# Nanobody design against a cyanobacterial Hsp20/alpha crystallin family protein

The target, an Hsp20/alpha crystallin family protein from Cyanophyceae (possibly one domain of it): MVQPQLNHNSTMRTVTTDDIQTWVPRSLARKHLGISDTQLRRDQTVLLELEVPGFDYEPYDEGFTADAFIVLRQFRELVRQKGRRHAIRDINQKMEQYYERS

The starting binder, a nanobody: QVQLQESGGGLVQAGGSLRLSCTTSGLTSSIPILSWFRQAPGEEREFVGAIVLVFGLPDYADSVKGRFTISRDNAKNTFYLQMNSLKTEDTAVYYCAALARDIPGRRRRLKYWGQGTQVTVSS

Structure prediction before any mutation:
């Protein structure tokens, strides 16, 4: 059984530009972030538990949408800058402001 | 219904600047990610940059880093792409895109696109 790929079976002319999405496989995501699979799973768990807006991920996905990957990359940058505990605290504060404005 | 409308495109000389706007409407909540893409004739649509609103951090394609800036108007649902030091290679139709759900109950958001605005950089 062939797993779906980003824009698989489609060319630019057969897929509407309104529906084009970029897919980042897990192996490529790990290489870009410079982390182990264990660390990636840990980060995913945090982002899902916090319900970070824009991090749409299903438990059995073999990769990430481009938007989910951007969220993941920015989370890793926050962790690099200030450590995991401070990054999570900052995200919780930002999420309170984000949802209050909604 | 979610709608995005780009504006601010036009003709500009190389080395010049232009600011694009993306006005959002039909939303009941904030957009989590706003992205800019561009497409030149005969080319695939190319990522330009994005901002993740909860983090407030932008991300840019290497080809535009240092020249383009994404920002937003806190008082309105309008996002900007400030383009400086423009090159003829920047000529394209520019699109904004935002995540939203199109059907109640859908687990994964879809990306909605504006109609595009033409940017032409002459030498």
């Amino acid at each position: 059984m062939v797993q779906p790929q980003l824009n698989h079976n489609s060319t630019m002319r057969t897929v509407t530009t309104d529906d084009i999405q970029t897919w980042v496989p897990r192996s490529l995501a790990r290489k870009h972030l410079g982390i182990s699979d264990t660390q990636l799973r840990r980060d995913q768990t945090v982002l899902l538990e916090l319900e970070v807006p824009g991090f749409d991920y299903e438990p059995y996905d073999e990769g990430f949408t481009a938007d989910a990957f951007i969220v993941l990359r920015q989370f890793r940058e926050l962790v690099r800058q200030k450590g995991r505990r401070h990054a999570i605290r900052d995200i919780n504060q930002k999420m309170e402001q984000y949802y209050e404005r909604s | 219904q979610v709608q995005l409308q780009e504006s601010g495109g036009g003709l500009v000389q190389a080395g010049g600047s232009l600011r694009l706007s993306c006005t959002t409407s039909g939303l009941t909540s904030s957009i989590p990610i706003l992205s800019w893409f561009r497409q030149a004739p005969g080319e695939e649509r190319e990522f330009v940059g994005a901002i993740v609103l909860v983090f407030g951090l932008p991300d840019y394609a290497d080809s535009v880093k240092g020249r383009f800036t994404i920002s937003r108007d806190n008082a309105k649902n309008t996002f900007y792409l400030q383009m400086n030091s423009l090159k003829t290679e920047d000529t394209a139709v520019y699109y904004c895109a935002a995540l939203a759900r199109d059907i109640p109950g859908r687990r994964r958001r879809l990306k909605y696109w504006g109609q595009g605005t033409q940017v032409t950089v002459s030498s």

Residues are numbered sequentially along each chain, without an antibody numbering scheme. All structures and binding outcomes here came from computation, and none was measured.

The site combined helices and loops. In the starting model, the binder's CDR2 lay against a largely hydrophobic patch, with Phe55 meeting the target's Val52, Val71, Gln74, Phe75, Leu78 and Ile91, and Val54 meeting its Pro53, Lys94, Met95 and Tyr98. CDR1 rested on the target's Pro53, Gly54, Asp67 and Tyr98. Basic CDR3 residues paired with the target's Asp56, Glu58, Asp61 and Asp67, and the binder's Asp59 with the target's Arg73.

Each round changed the current lead, initially the starting binder, and was compared with it.

Round 1. Aspartate in place of Leu53 (CDR2), asparagine in place of Leu99 and lysine in place of Arg107 (both CDR3) gave a poorer predicted binder. Asp53 stayed against the target's Tyr98, adding a backbone hydrogen bond, and Asn99 hydrogen-bonded to the target's Asp67. The shorter Lys107, however, lost arginine's salt bridge to the target's Glu58, which may have outweighed those gains.

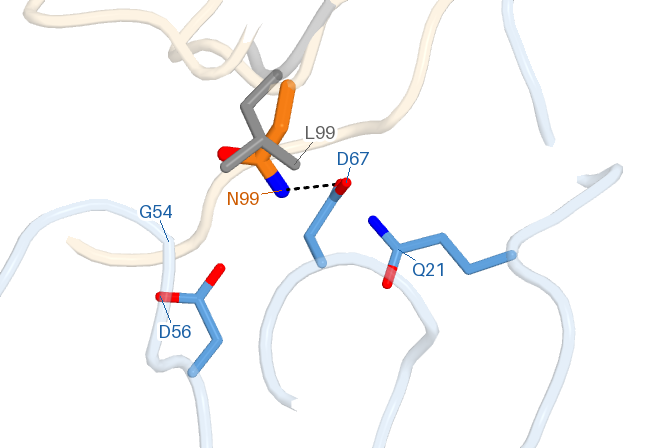
Asparagine in place of Leu99 near target Gly54, Asp56 and Asp67, with the old binder laid onto the new pose (old side chain gray, new orange, target blue). In every panel, a dashed line is a polar contact in that particular model; the text counts only contacts that most of the models share.

Round 2. With glycine in place of Ser29 (CDR1) and serine in place of Val52 (CDR2), the design came out far behind in the prediction. It could not be placed reliably on the target. Ser29 had made no stable contact, whereas Val52 had rested on the target's Val71 and Gln74, so the loss of that nonpolar side chain was the likelier cause.

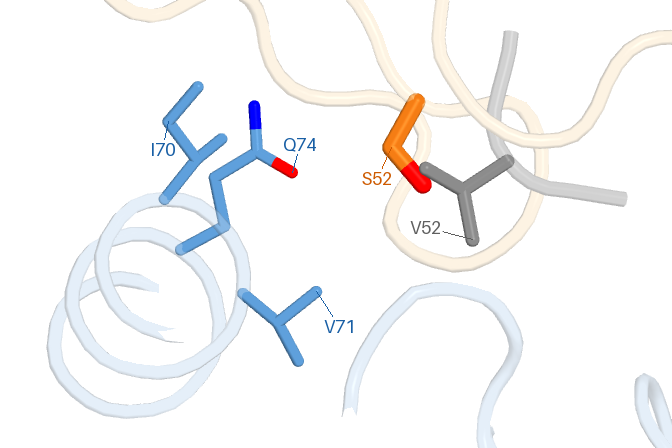
Serine in place of Val52, with target Ile70, Val71 and Gln74.

Round 3. Threonine replaced Pro32 (CDR1), glycine replaced Asp59 (CDR2) and phenylalanine replaced Arg107, and the modelled interface deteriorated. Thr32 kept the target's Pro53 and exchanged Gly54 for Tyr98, while Phe107 also settled on Pro53. Salt bridges to the target's Arg73 and Glu58 disappeared, and the new nonpolar contacts apparently did not compensate.

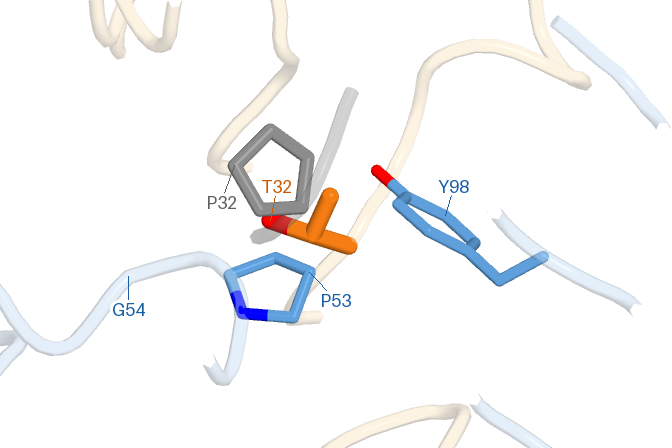
Threonine in place of Pro32, with target Pro53, Gly54 and Tyr98.

Round 4. Threonine in place of Pro32, asparagine in place of Phe55 and glutamine in place of Lys111 (CDR3) made a much poorer predicted binder. No trustworthy pose emerged. Thr32 had allowed one in round 3, so suspicion fell on the small, polar Asn55 facing a hydrophobic patch, and on removing the charge that paired with the target's Asp67.

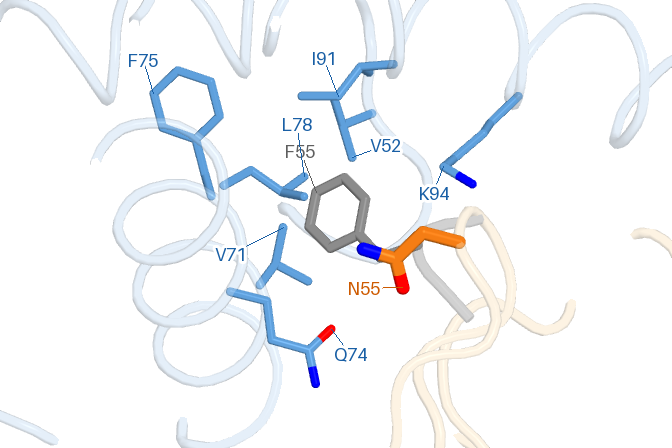
Asparagine in place of Phe55, laid onto the earlier design's pose, with target Val71, Phe75, Leu78 and Ile91.

Round 5. The design with methionine in place of Val54 and lysine in place of Arg107 came out behind in the prediction. The longer Met54 reached the target's Val52 and Ile91 but left Tyr98, and neighbouring Phe55 lost the target's Val52 and Phe75. Lys107 again failed to bridge to the target's Glu58. Either effect could have been responsible.

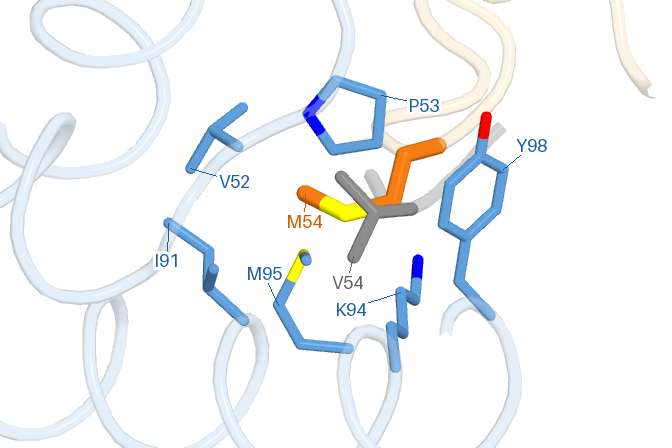
Methionine in place of Val54, with target Val52, Pro53, Ile91, Lys94, Met95 and Tyr98.

Round 6. Given isoleucine in place of Asp59 and proline in place of Leu99, the modelled interface deteriorated. Ile59 lay against the target's Arg73 and Gln74 but had no charge to offer the arginine. Pro99 only grazed the target's Asp67, and the binder's Arg109 lost its salt bridge to the target's Asp56. As in round 3, a setback accompanied the removal of Asp59.

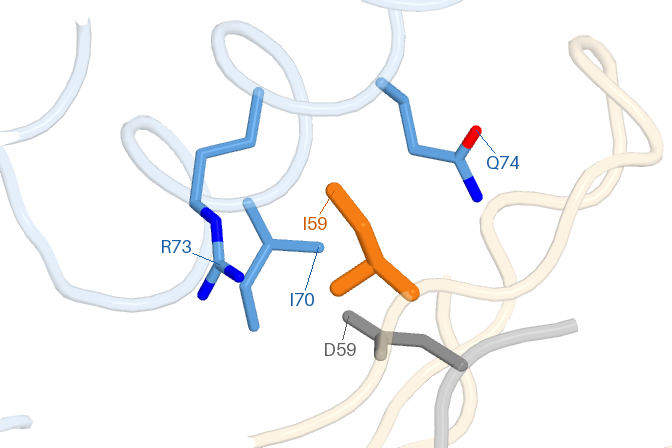
Isoleucine in place of Asp59, with target Ile70, Arg73 and Gln74.

Round 7. Tyrosine in place of Arg109 (CDR3) and histidine in place of Lys111 left the prediction about level, and the current lead stayed. Tyr109 lay over the target's Gly54 and Asp56 and hydrogen-bonded to the Gly54 backbone, while His111 hydrogen-bonded to the target's Asp67. These interactions seemingly stood in for the former salt bridges.

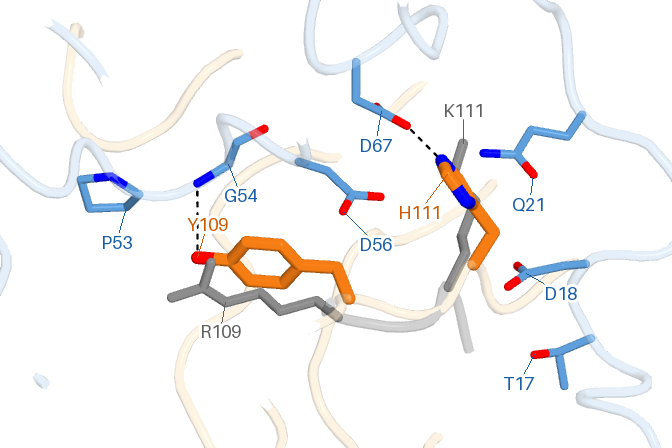
Tyrosine in place of Arg109 and histidine in place of Lys111, with target Gly54, Asp56 and Asp67.

Round 8. Proline in place of Ile31 (CDR1) and phenylalanine in place of Val54 made little difference to the prediction, and neither was kept. Position 31 lost only a glancing contact with the target's Tyr98. Phe54 retained valine's partners and added the target's Val52 and Ile91, but Phe55 lost the target's Val71 and Phe75. As in round 5, extra bulk at 54 seemed to come at its neighbour's expense.

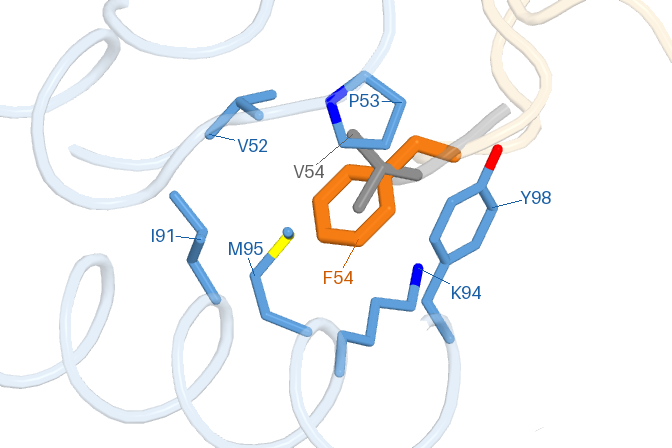
Phenylalanine in place of Val54, with target Val52, Pro53, Ile91, Lys94, Met95 and Tyr98.

Round 9. With glutamate in place of Arg108 (CDR3) and asparagine in place of Arg109, the design roughly tied with the current lead in the prediction and did not replace it. Salt bridges to the target's Asp61 and Asp56 went, but Asn109 touched the target's Pro53 and hydrogen-bonded to its Tyr98. These arginines therefore looked replaceable, even with a charge reversal at 108.

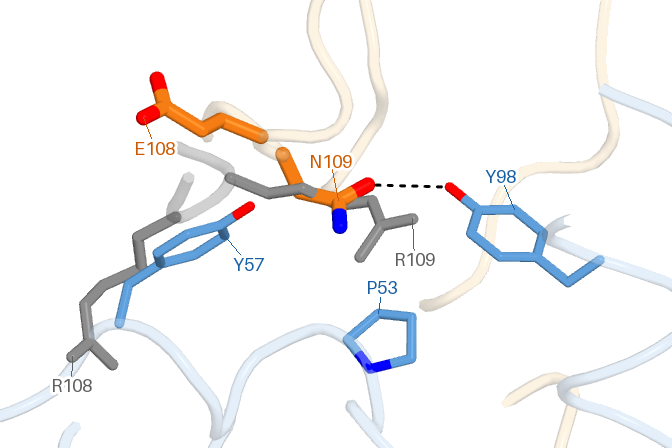
Glutamate in place of Arg108 and asparagine in place of Arg109, the old binder laid onto the new pose, with target Pro53, Tyr57 and Tyr98.

Round 10. Aspartate in place of Leu53 and glycine in place of Phe55 put the design far behind in the prediction. Its position on the target was uncertain. Because Asp53 had permitted a pose in round 1, the evidence pointed to Gly55, which left no side chain to cover the hydrophobic patch.

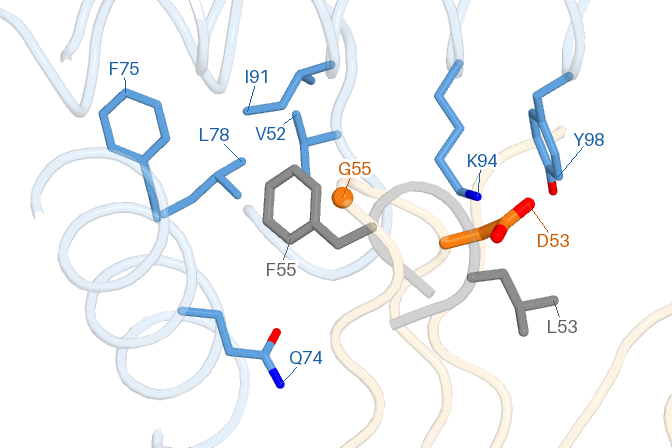
Aspartate in place of Leu53 and glycine in place of Phe55, with target Phe75, Leu78, Ile91 and Tyr98.

Round 11. Leucine replaced Phe55 and tyrosine replaced Leu99, yielding a far poorer predicted binder. The model found no dependable arrangement. Leucine is hydrophobic but lacks the broad ring that had spanned the target's Val71, Phe75 and Ile91. The bulkier Tyr99, where leucine had touched the target's Asp67, could equally have been at fault.

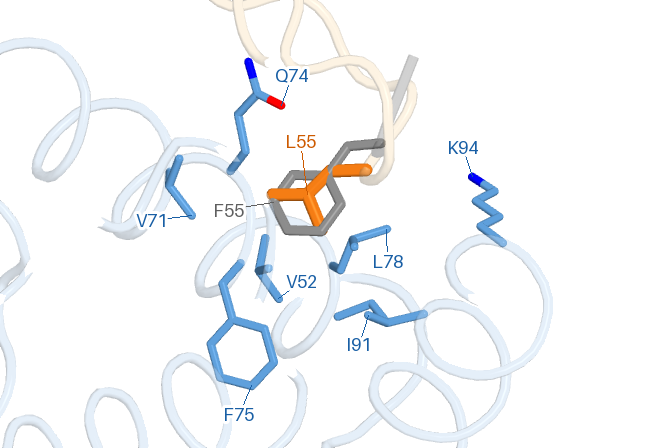
Leucine in place of Phe55, with target Val71, Phe75, Leu78 and Ile91.

Round 12. With arginine in place of Ser30 (CDR1) and lysine in place of Leu57 (CDR2), the modelled interface improved, and this design became the current lead. Arg30 stayed against the target's Tyr98. Lys57 gave up the target's Leu78 but kept the hydrogen bond to Gln74, which used the binder's backbone. In the shifted pose, the binder's Phe37, Arg109 and Lys111 gained packing against the target's Ala66, Pro53 and Asp67, respectively. Other contacts were lost, and neither change could be credited alone.

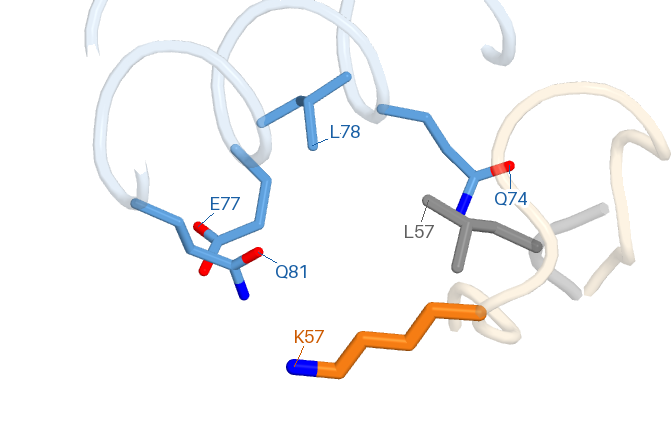
Lysine in place of Leu57, with target Gln74, Glu77, Leu78 and Gln81.

Round 13. Lysine in place of Pro32, arginine in place of Leu53 and glycine in place of Val54 came out well behind the current lead in the prediction. No convincing pose remained. The old side chains had met the target's Pro53, Tyr98, Lys94 and Met95. Stripping Val54 and adding positive charges near the target's Lys94 plausibly spoiled this largely nonpolar contact.

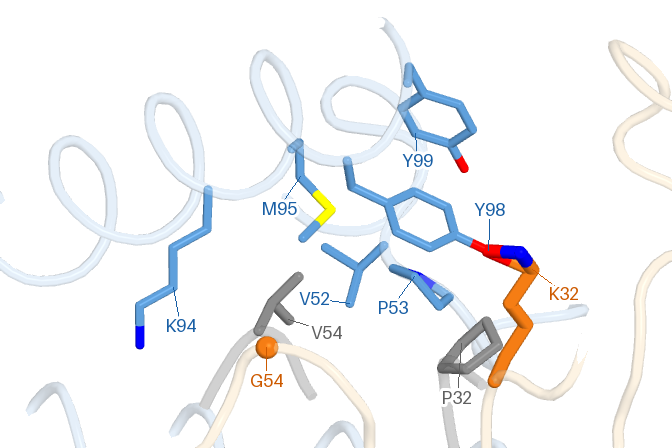
Lysine in place of Pro32 and glycine in place of Val54, with target Pro53, Lys94, Met95 and Tyr98.

Round 14. Alanine in place of Pro32 and phenylalanine in place of Leu110 (CDR3) produced a better predicted binder, which took over as the current lead. Ala32 still touched the target's Pro53, and position 110 made no lasting contact before or after. The binder's Ile31 gained a backbone hydrogen bond to the target's Tyr98, though Arg30 left that residue, and the binder's Val52 and Val54 regained the target's Val71 and Pro53. Removing proline's constraint may have let CDR1 settle, but a contribution from Phe110 could not be excluded.

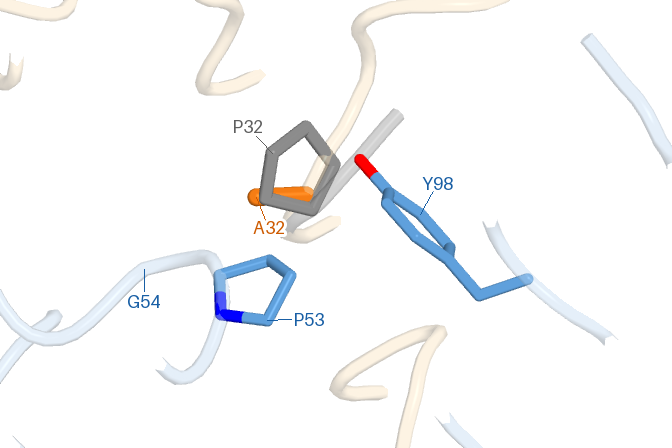
Alanine in place of Pro32, the old binder laid onto the new pose, with target Pro53, Gly54 and Tyr98.

Round 15. Threonine in place of Ser29, aspartate in place of Phe55 and phenylalanine in place of Leu99 left the design far behind in the prediction. It had no credible pose. Ser29 and Leu99 had touched the target's Ser102 and Asp67, but the clearest mismatch was Asp55, since burying a carboxylate among nonpolar side chains is costly.

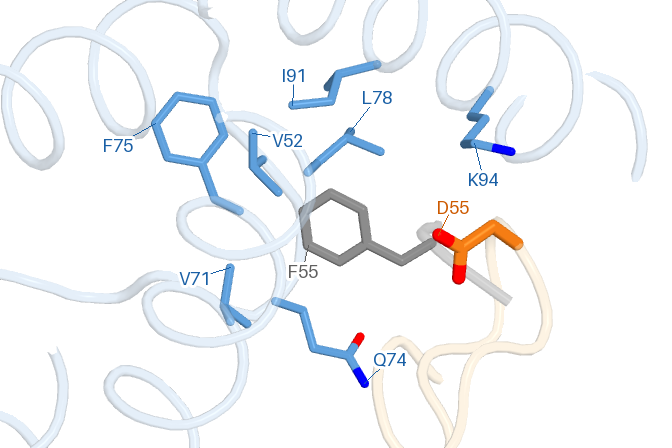
Aspartate in place of Phe55, laid onto the earlier design's pose, with target Val71, Phe75, Leu78 and Ile91.

Round 16. When isoleucine replaced Val52 and tyrosine replaced Leu99, the modelled interface deteriorated sharply. Yet Ile52 kept the target's Val71 and Gln74 and added Ile70, while Tyr99 kept the target's Asp67, reached Gly54 and hydrogen-bonded to Asp56. The contacts did not explain the result. Tyr99 had also been present in round 11, which weakened the case against Leu55 there.

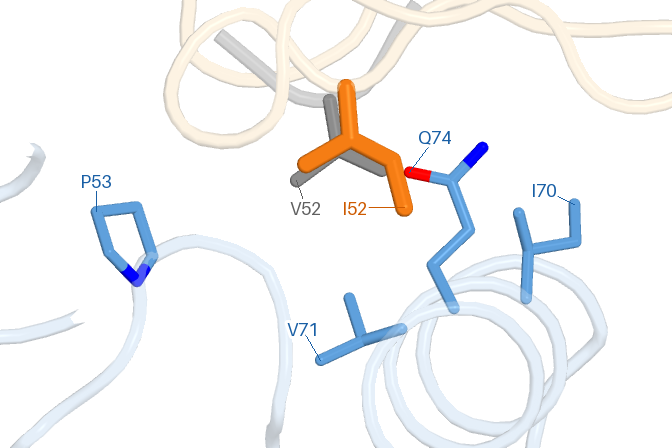
Isoleucine in place of Val52, with target Ile70, Val71 and Gln74.

Round 17. Tyrosine in place of Ile31 and methionine in place of Val52 gave a much poorer predicted binder. Tyr31 lost the backbone hydrogen bond to the target's Tyr98, and Met52 exchanged the target's Gln74 for Ile70. The binder's Arg109 also lost its salt bridge to the target's Asp56. Together with rounds 2 and 16, this suggested that position 52 needed valine's particular size and shape.

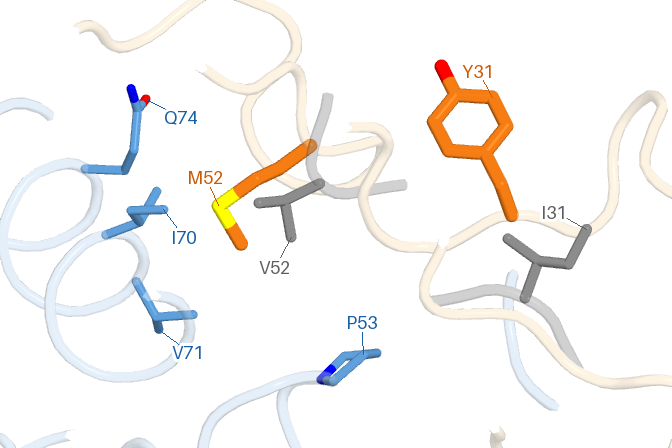
Tyrosine in place of Ile31 and methionine in place of Val52, with target Pro53, Ile70, Val71 and Gln74.

Round 18. With asparagine in place of Ser29, leucine in place of Ile103 and arginine in place of Pro104 (the latter two in CDR3), the design came out ahead in the prediction and became the current lead. Asn29 kept the target's Ser102, and positions 103 and 104 remained without stable contacts. Nearby, the binder's Arg101 now hydrogen-bonded to the target's Tyr98 and lay against its Tyr98 and Tyr99, although Arg109 lost its bridge to the target's Asp56. Replacing proline may have reshaped CDR3, but the changes were not tested separately.

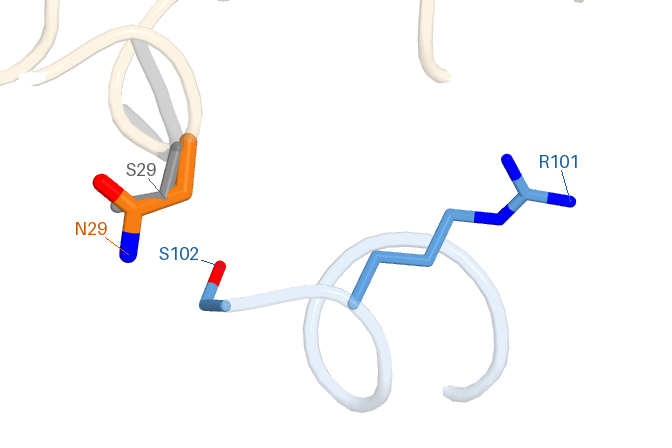
Asparagine in place of Ser29, the old binder laid onto the new pose, with target Arg101 and Ser102.

The round 18 design was the best overall, a far better predicted binder than the start, with a confidently modelled interface. It carried Asn29, Arg30, Ala32, Lys57, Leu103, Arg104 and Phe110 from rounds 12, 14 and 18.

Its sequence: QVQLQESGGGLVQAGGSLRLSCTTSGLTNRIAILSWFRQAPGEEREFVGAIVLVFGKPDYADSVKGRFTISRDNAKNTFYLQMNSLKTEDTAVYYCAALARDLRGRRRRFKYWGQGTQVTVSS

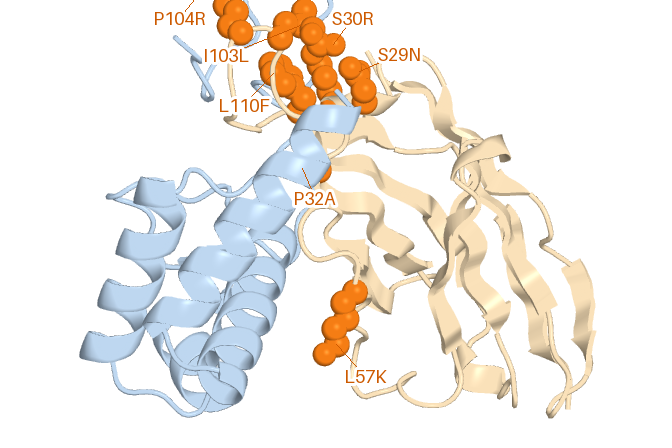
The whole final complex, with the target pale blue, the binder pale orange and side chains that differ from the start as orange spheres.

For this target, the predictions favored a hydrophobic CDR2 core: phenylalanine at 55 against the target's Val71, Phe75 and Ile91, valine at 52 against its Val71, and a nonpolar residue at 54 against its Pro53, Met95 and Tyr98, where extra bulk brought no gain. Around that core, they favored Asp59 opposite the target's Arg73, Arg107 opposite its Glu58, and lysine or another hydrogen-bond donor at 111 opposite its Asp67. The best model also had binder Arg101 against the target's Tyr98 and Tyr99, Arg106 paired with its Glu51, and backbone hydrogen bonds from binder positions 31 and 57 to its Tyr98 and Gln74.

Improvements came from changes outside the core, twice including the replacement of a loop proline. The predictions argued against replacing Phe55 or Val52, putting glycine at 54 or an aromatic ring at 99, and giving up Asp59 or Arg107. Since every round combined changes, each of these preferences remained an inference.